# Side-chain swaps in an antibody Fv against MAH_0816

The target is the putative lipoprotein MAH_0816 from Mycobacterium avium subsp. hominissuis.

Target sequence: CSSRSASAVSSTATVTVDGKDSTMHIVKCTQLEWYRMINIGSDFAGAKIVIDQRAHPVTAESVRIQNLNGFTGMYSRGGDGNADLRLSGDKFTITGTAHGYKADKPGDAATATFKIVTAC

Starting Fv, with heavy chain (HC) and light chain (LC) each numbered sequentially: VH: EVQLVQSGAEVKKPGSSVKVSCKASGGTLGIHAISWVRQAPGQGLEWMGVIIPVLGKANYAQKFQGRVTITADESTSTAYMELSSLRSEDTAVYYCARTGENVTAFMSWGQGTLVTVSS VL: NFMLTQPHSVSESPGKTVTISCTRSSGSIRKSPVQWYQQRPGSAPTTVIYEYTKRPSGVPDRFSGSIDSSSNSASLTISGLKTEDEADYYCQSADFSARQRVFGGGTKLTVL

A model of the two together, with the target as the first chain:
Amino acid sequence: CSSRSASAVSSTATVTVDGKDSTMHIVKCTQLEWYRMINIGSDFAGAKIVIDQRAHPVTAESVRIQNLNGFTGMYSRGGDGNADLRLSGDKFTITGTAHGYKADKPGDAATATFKIVTAC
Amino acid sequence: EVQLVQSGAEVKKPGSSVKVSCKASGGTLGIHAISWVRQAPGQGLEWMGVIIPVLGKANYAQKFQGRVTITADESTSTAYMELSSLRSEDTAVYYCARTGENVTAFMSWGQGTLVTVSS
Amino acid sequence: NFMLTQPHSVSESPGKTVTISCTRSSGSIRKSPVQWYQQRPGSAPTTVIYEYTKRPSGVPDRFSGSIDSSSNSASLTISGLKTEDEADYYCQSADFSARQRVFGGGTKLTVL
Repeated sequence: CSSRSASAVSSTATVTVDGKDSTMHIVKCTQLEWYRMINIGSDFAGAKIVIDQRAHPVTAESVRIQNLNGFTGMYSRGGDGNADLRLSGDKFTITGTAHGYKADKPGDAATATFKIVTAC
Repeated sequence: EVQLVQSGAEVKKPGSSVKVSCKASGGTLGIHAISWVRQAPGQGLEWMGVIIPVLGKANYAQKFQGRVTITADESTSTAYMELSSLRSEDTAVYYCARTGENVTAFMSWGQGTLVTVSS
Repeated sequence: NFMLTQPHSVSESPGKTVTISCTRSSGSIRKSPVQWYQQRPGSAPTTVIYEYTKRPSGVPDRFSGSIDSSSNSASLTISGLKTEDEADYYCQSADFSARQRVFGGGTKLTVL
């Protein structure tokens, strides 16, 4: 576990959904036992990642995307979709696919690719 | 830190169950972890398990796996620990403890609940 | 899984300095932060050191923590001992791979 505090410093994150980048300037990291939660952006538009630090390699437990490139959806380990997590120093790179819906057709299931680059 | 207020002392018979509550007064369970730690008379602290309410996940010490259930009710800001199949060696003070903001340390401790198991 | 080993008891006179060790049996002491808790008789524990060396607000600076990688241990040092420091002291860490929290066996500090 790290002694880093999420409340002290704003960070930059890039979230790419179906090839469209969004740059976010609010990144809050929280350590909860053997999990790390990373909250990017806002409740209206952003991403939330839960990382399982007990695994070798460290893995993404879930990725939730809210209203980015019109897409809202999630990936959870063991469910539909996938996620790959790479850690280099303090930088997290999470890539994969999520299932959800598009804002213009909310009753229809949709799949999106994502790439999230962030740091705590 | 918030104040953790636990339910009162209990006297139980062997083979029964006990459920101890832990309410976060003046705050919420938040994005914190709530652990249960017990202390038998004259003995040290023994970790029993944890609930992470925001994730809906619990983990238990191997010694208690199968006998302990830890739950949380975020609407009342209360965590619970239930220990079943009680034995005399389960006589102890049971504490809840909540982690601090973005740290693994327990920064708030409940006052403790004495559970006495006797025939 | 690992254990944290503490001396069973230590004693020292008021005004002096005492150090309580906490040795990790396997894996590096640096793998997971070490906390120290104080428990006065009849009371719930309180946190005196977290993340090896940090003091919560309200804890006097005569309480300090350290680590020693060569002995694979963490230590709690209390200088300027006062009679109110008489208590049991526990170190604590986590085993992330086993999803367990681990307490040391506790140390009774007597202030003579």

All structures and outcomes here come from a prediction model, and none is measured.

## HC N59Y

The swap N59Y, in HC CDR2, is predicted to destabilize the complex relative to the starting design. HC Asn59 rests against target Trp34 and hydrogen-bonds to it. Tyrosine still touches Trp34, but its hydrogen bond goes to target Tyr35 instead. The short amide may simply fit beside the tryptophan better than a bulky ring does. The starting design remains the running best.

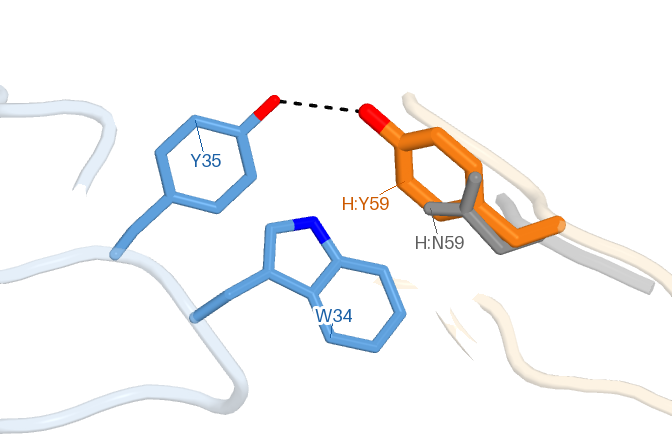
HC N59Y beside target Trp34 and Tyr35, with the old side chain in gray, the new one in orange and target residues in blue. Only one of the repeated predictions is pictured each time, with dashes for its possible hydrogen bonds; the text goes by what most predictions agree on, which may be fewer bonds.

## LC K54S

With K54S in LC CDR2, predicted affinity is essentially unchanged. Neither lysine nor serine makes a lasting contact with the target, which probably explains why removing the charge matters so little. Elsewhere, hydrogen bonds to target Ser3 and Ser5 appear and LC Phe96 leaves target Trp34, with no net benefit. The swap is not kept.

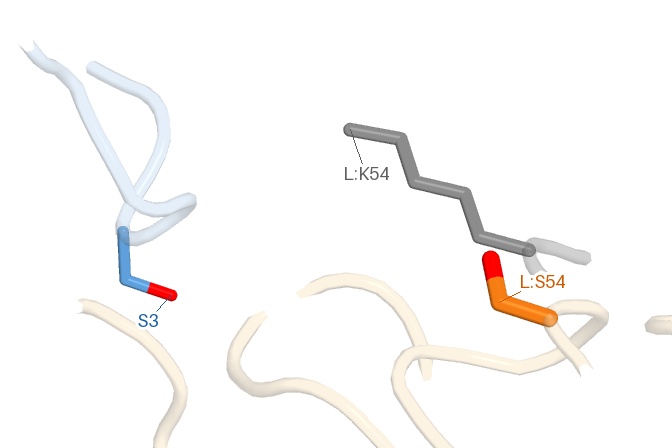
LC K54S, shown with target Ser3.

## LC P33F

The calculation is indifferent to P33F in LC CDR1. Proline has no consistent partner, whereas the larger phenylalanine reaches Ser2 and Ser3 at the target's N-terminal end. HC Ile31 and Leu55 also settle against target Leu32, while HC Asn59 loses its hydrogen bond to target Trp34. Added contact does not necessarily improve a design, and the proline stays.

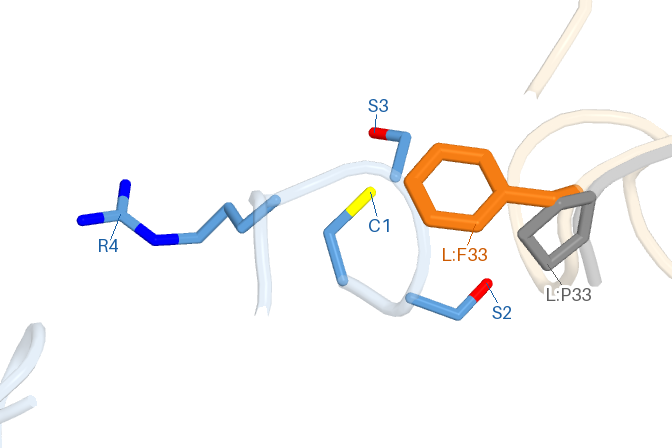
LC P33F with target Cys1, Ser2, Ser3 and Arg4.

## HC H32W/A33K/T99H/N102Y

This design combines H32W/A33K in HC CDR1 with T99H/N102Y in HC CDR3, and it underperforms severely in silico. In the running best, HC Ala33 sits against target Glu33, while HC His32 and Thr99 graze target Leu32 and Glu33, respectively. HC Asn102 touches target Thr30 and hydrogen-bonds to the backbone on either side of it.

After the swaps, the model cannot place the antibody reliably, so there are no new contacts to interpret. Every replacement is larger, which suggests crowding, even though a lysine near a glutamate looks attractive on paper. No single swap can be blamed, and all are dropped.

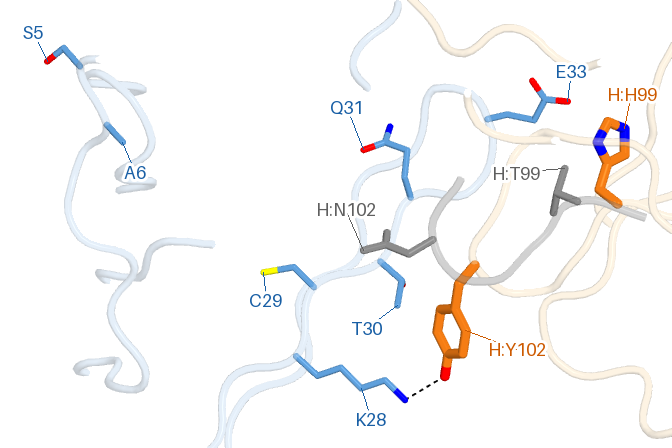
HC T99H/N102Y with target residues including Cys29, Thr30, Gln31 and Glu33.

## HC V50Y

Predicted affinity is far lower with V50Y in HC CDR2. The compact valine lies against target Glu33 and Trp34, and with tyrosine the model finds no trustworthy binding arrangement. A likely reading is that this space has room for a small hydrophobic group but not a phenol ring. Valine is retained.

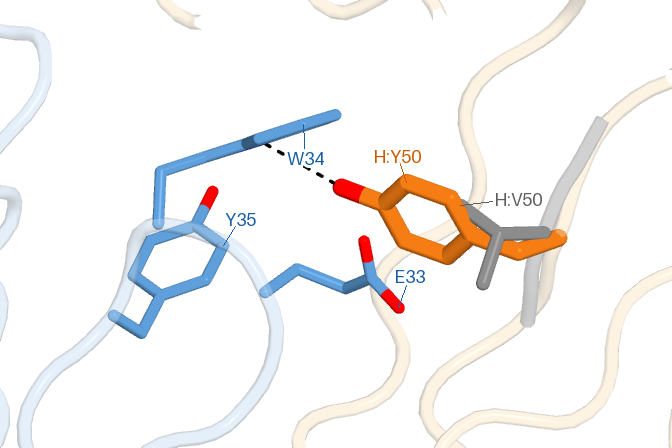
HC V50Y with target Glu33, Trp34 and Tyr35.

## HC G30K/I31N and LC F96Y/R99K

Pairing G30K/I31N in HC CDR1 with F96Y/R99K in LC CDR3 has a roughly neutral predicted effect. HC position 30 has no stable contact either way, and position 31 only skims the target. LC Tyr96 touches target Trp34 as the phenylalanine does. LC Lys99 preserves arginine's salt bridge to target Asp52 and adds a hydrogen bond to target Tyr35.

A flat result for a group can mean that every swap is harmless or that gains and losses cancel. The starting design is still the running best.

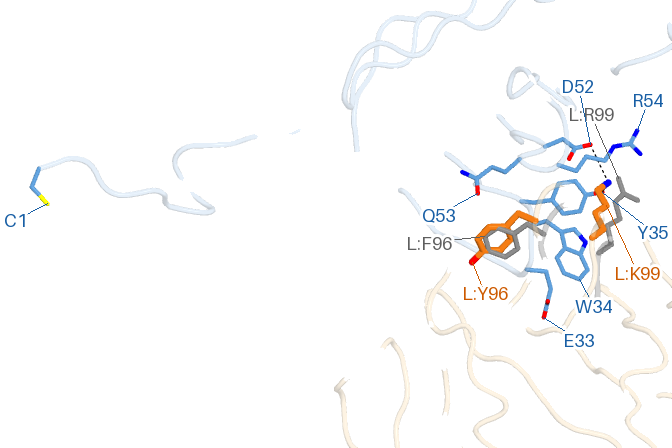
LC F96Y/R99K with target residues including Trp34, Tyr35, Asp52 and Arg54.

## HC I31N

On its own, I31N in HC CDR1 is favored by the calculation. Isoleucine brushes target Thr30 and Leu32, and asparagine just as lightly brushes Leu32 and Met37, so the contacts do not explain the gain. A polar amide may be more comfortable than a hydrophobic side chain at the rim of the interface. This design becomes the running best.

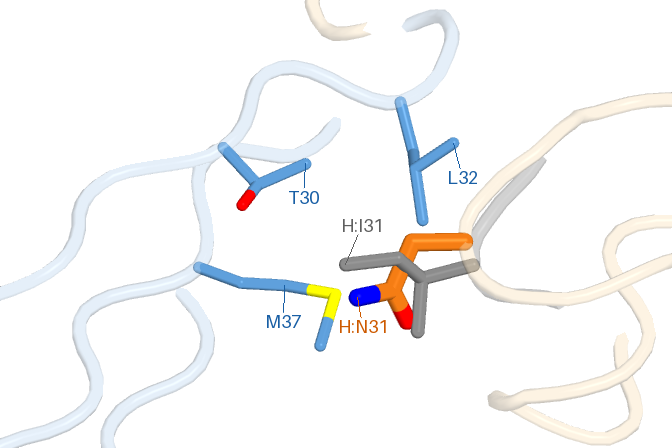
HC I31N with target Thr30, Leu32 and Met37.

## HC L29S/A58T and LC Q100A/R101H

Together, HC L29S/A58T, in CDR1 and CDR2, and LC Q100A/R101H, in CDR3, are predicted to stabilize the complex. Neither HC position engages the target before or after, and LC position 100 stays at the fringe of target Trp34. The clearest change is at LC position 101, where arginine's salt bridge to target Glu33 gives way to a histidine that hydrogen-bonds to Glu33 and leans on Trp34.

HC CDR3 gains contacts too: its Thr99 hydrogen-bonds to target Glu33, its Glu101 meets target Thr30, and its Asn102 pairs backbone to backbone with target Gln31. Histidine's polar ring plausibly suits an adjacent acid and tryptophan, but the credit belongs to the group. All four swaps enter the running best.

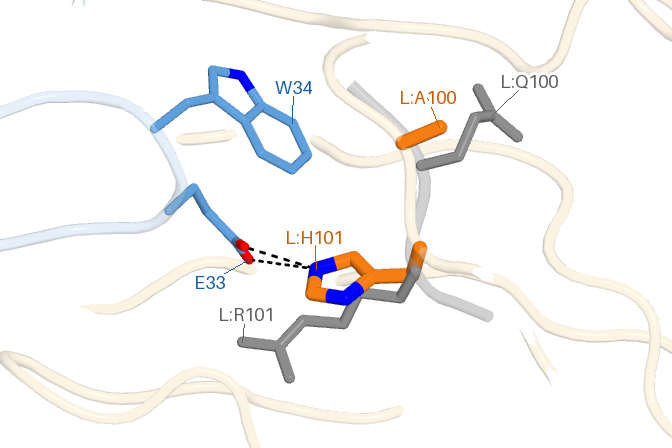
LC Q100A/R101H with target Glu33 and Trp34.

## LC F96Y

The predicted effect of F96Y alone, in LC CDR3, is negative. In the running best, LC Phe96 lies against target Glu33, Trp34 and Gln53, but tyrosine keeps only Trp34. The added hydroxyl needs both room and a hydrogen-bonding partner, and it may push the ring out of its broader contact. Phenylalanine stays.

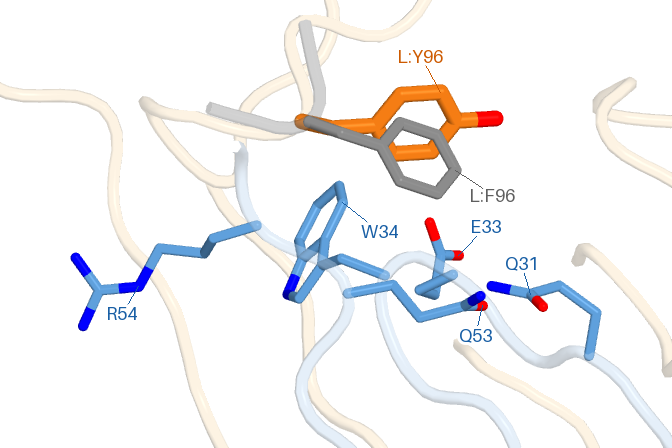
LC F96Y with target residues including Glu33, Trp34 and Gln53.

## LC A100V

The design carrying A100V in LC CDR3 underperforms the running best in silico. Alanine and valine both make only glancing contact with target Trp34, although in the valine design HC Asn59 loses its hydrogen bond and packing with that tryptophan. A branched side chain might disturb the loop's shape, but the contacts do not establish a cause. Alanine is kept.

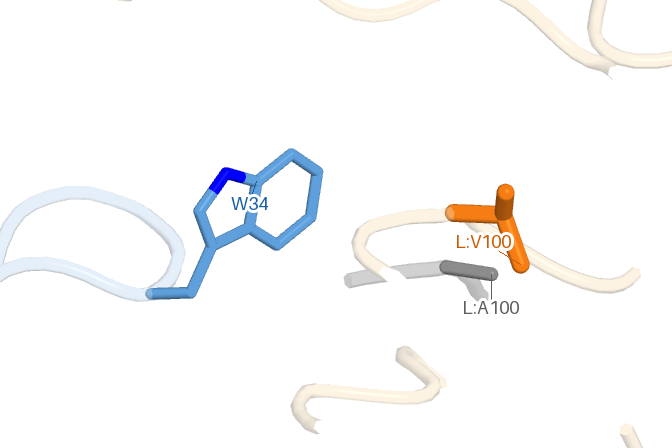
LC A100V with target Trp34.

## LC R99K

Predicted affinity is slightly higher with R99K in LC CDR3. Like arginine, lysine lies along target Trp34 and Arg54 and forms a salt bridge with Asp52, while sitting near the positive charges of target Arg54 and Arg77. It also hydrogen-bonds to target Tyr35, which may account for the small gain.

HC Asn59 lets go of target Trp34 here too, so that loss alone is a poor explanation for the LC A100V result. The lysine joins the running best.

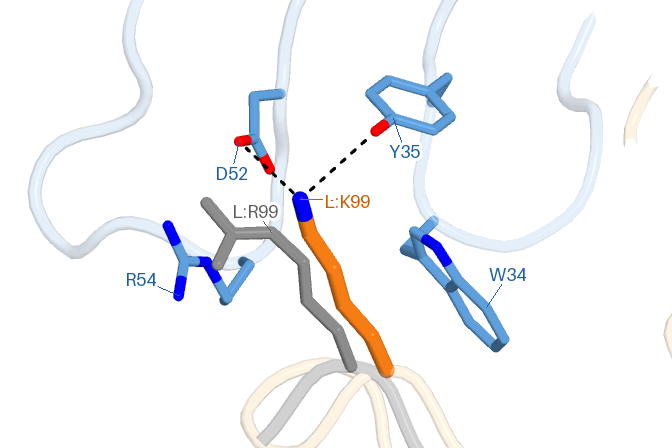
LC R99K with target Trp34, Tyr35, Asp52 and Arg54.

## HC T28S and LC F96S/A100Q/H101R

The calculation disfavors T28S in HC CDR1 combined with F96S/A100Q/H101R in LC CDR3. HC position 28 has no regular partner in either form. LC Ser96 gives up the ring's packing against target Glu33 and Trp34, and instead touches target Arg54 and makes a backbone hydrogen bond to it. LC Gln100 remains peripheral, while LC Arg101 recovers its salt bridge to target Glu33 but lacks histidine's contact with Trp34.

Stripping rings from around the tryptophan is a plausible cost, although the swaps cannot be separated and LC Lys99 also loses its bond to target Tyr35. None is carried forward.

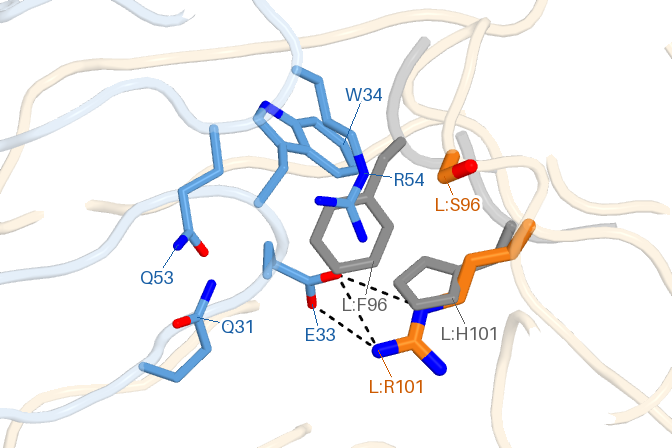
LC F96S/H101R with target residues including Glu33, Trp34 and Arg54.

## HC A33N/K57H/E101S and LC A100I

This design places A33N/K57H/E101S across the three HC CDRs and A100I in LC CDR3, and it is predicted to destabilize the complex. HC His57 still touches target Tyr35 and Glu61 and adds a hydrogen bond to Tyr35, but lysine's salt bridge to Glu61 is gone, as expected for a mostly neutral side chain. HC Asn33 has a looser hold on target Glu33 than alanine does, and HC Ser101 only grazes the target Thr30 that glutamate rests on. LC Ile100, like alanine, scarcely reaches target Trp34.

Both the lost charge pair and the looser packing could contribute. The running best is unchanged.

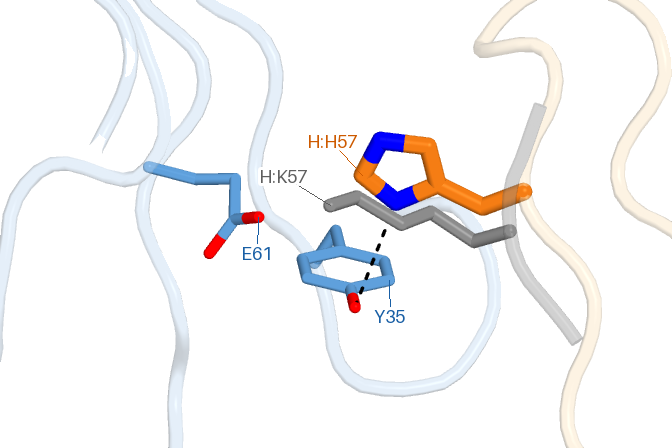
HC K57H with target Tyr35 and Glu61.

## HC L55Y

With L55Y in HC CDR2, predicted affinity is lower. Leucine covers a hydrophobic patch formed by Tyr35, Met37 and Val50 on the target's strands. Tyrosine covers it too and extends to target Leu32. However, LC Phe96 loses target Glu33 and Trp34, and HC Asn102 no longer rests on target Thr30, while new contacts form with target Ser2 and Ser5. The larger ring may shift the whole Fv, trading central packing for less useful contacts. Leucine stays.

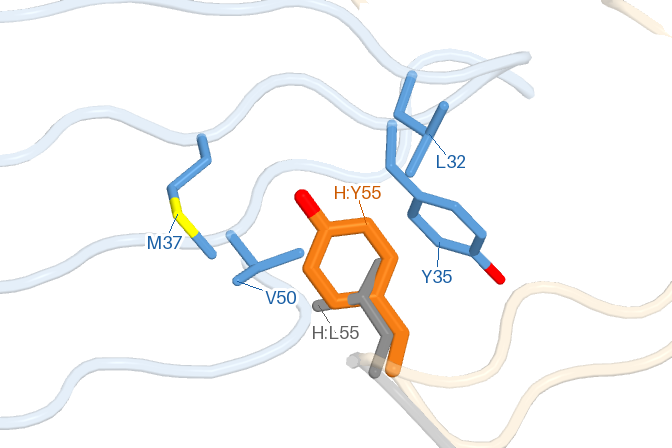
HC L55Y with target Leu32, Tyr35, Met37 and Val50.

## HC L29S/I31N/A58T and LC R99K/Q100A/R101H

The best design of the series carries these six swaps and far outperforms the starting design in silico, with a confidently modelled interface.

Final sequence: VH: EVQLVQSGAEVKKPGSSVKVSCKASGGTSGNHAISWVRQAPGQGLEWMGVIIPVLGKTNYAQKFQGRVTITADESTSTAYMELSSLRSEDTAVYYCARTGENVTAFMSWGQGTLVTVSS VL: NFMLTQPHSVSESPGKTVTISCTRSSGSIRKSPVQWYQQRPGSAPTTVIYEYTKRPSGVPDRFSGSIDSSSNSASLTISGLKTEDEADYYCQSADFSAKAHVFGGGTKLTVL

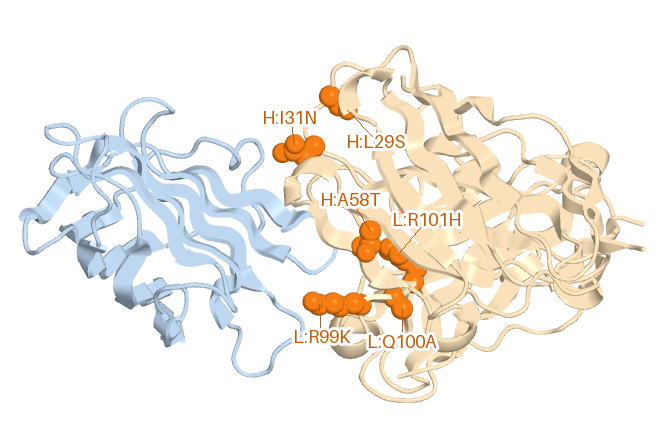
The whole final complex, with the target in pale blue, the binder in pale orange and side chains that differ from the start as orange spheres.

## What the predictions favor against MAH_0816

The predictions favor a binder that closely surrounds the target's loop residues Glu33 and Trp34. Small side chains at HC Ala33 and Val50 appear to leave room for this loop, while the rings of LC Phe96 and His101 lie against the tryptophan. HC Thr99 and LC His101 offer hydrogen bonds to the glutamate.

On the neighboring strands, aliphatic HC Ile52 and Leu55 cover target Leu32, Tyr35, Met37 and Val50, and HC Glu101 and Asn102 hold the stretch at target Thr30 and Gln31. Lysines at HC position 57 and LC position 99 pair with target Glu61 and Asp52, respectively. At the rim, the calculation prefers asparagine to isoleucine at HC position 31, and alanine to valine at LC position 100.

The main thing to avoid is added bulk, above all at HC position 50 or at several HC CDR1 and CDR3 positions at once. Tyrosine is also disfavored at HC positions 55 and 59 and LC position 96. Extra contacts with the target's N-terminal serines bring no predicted advantage in these designs.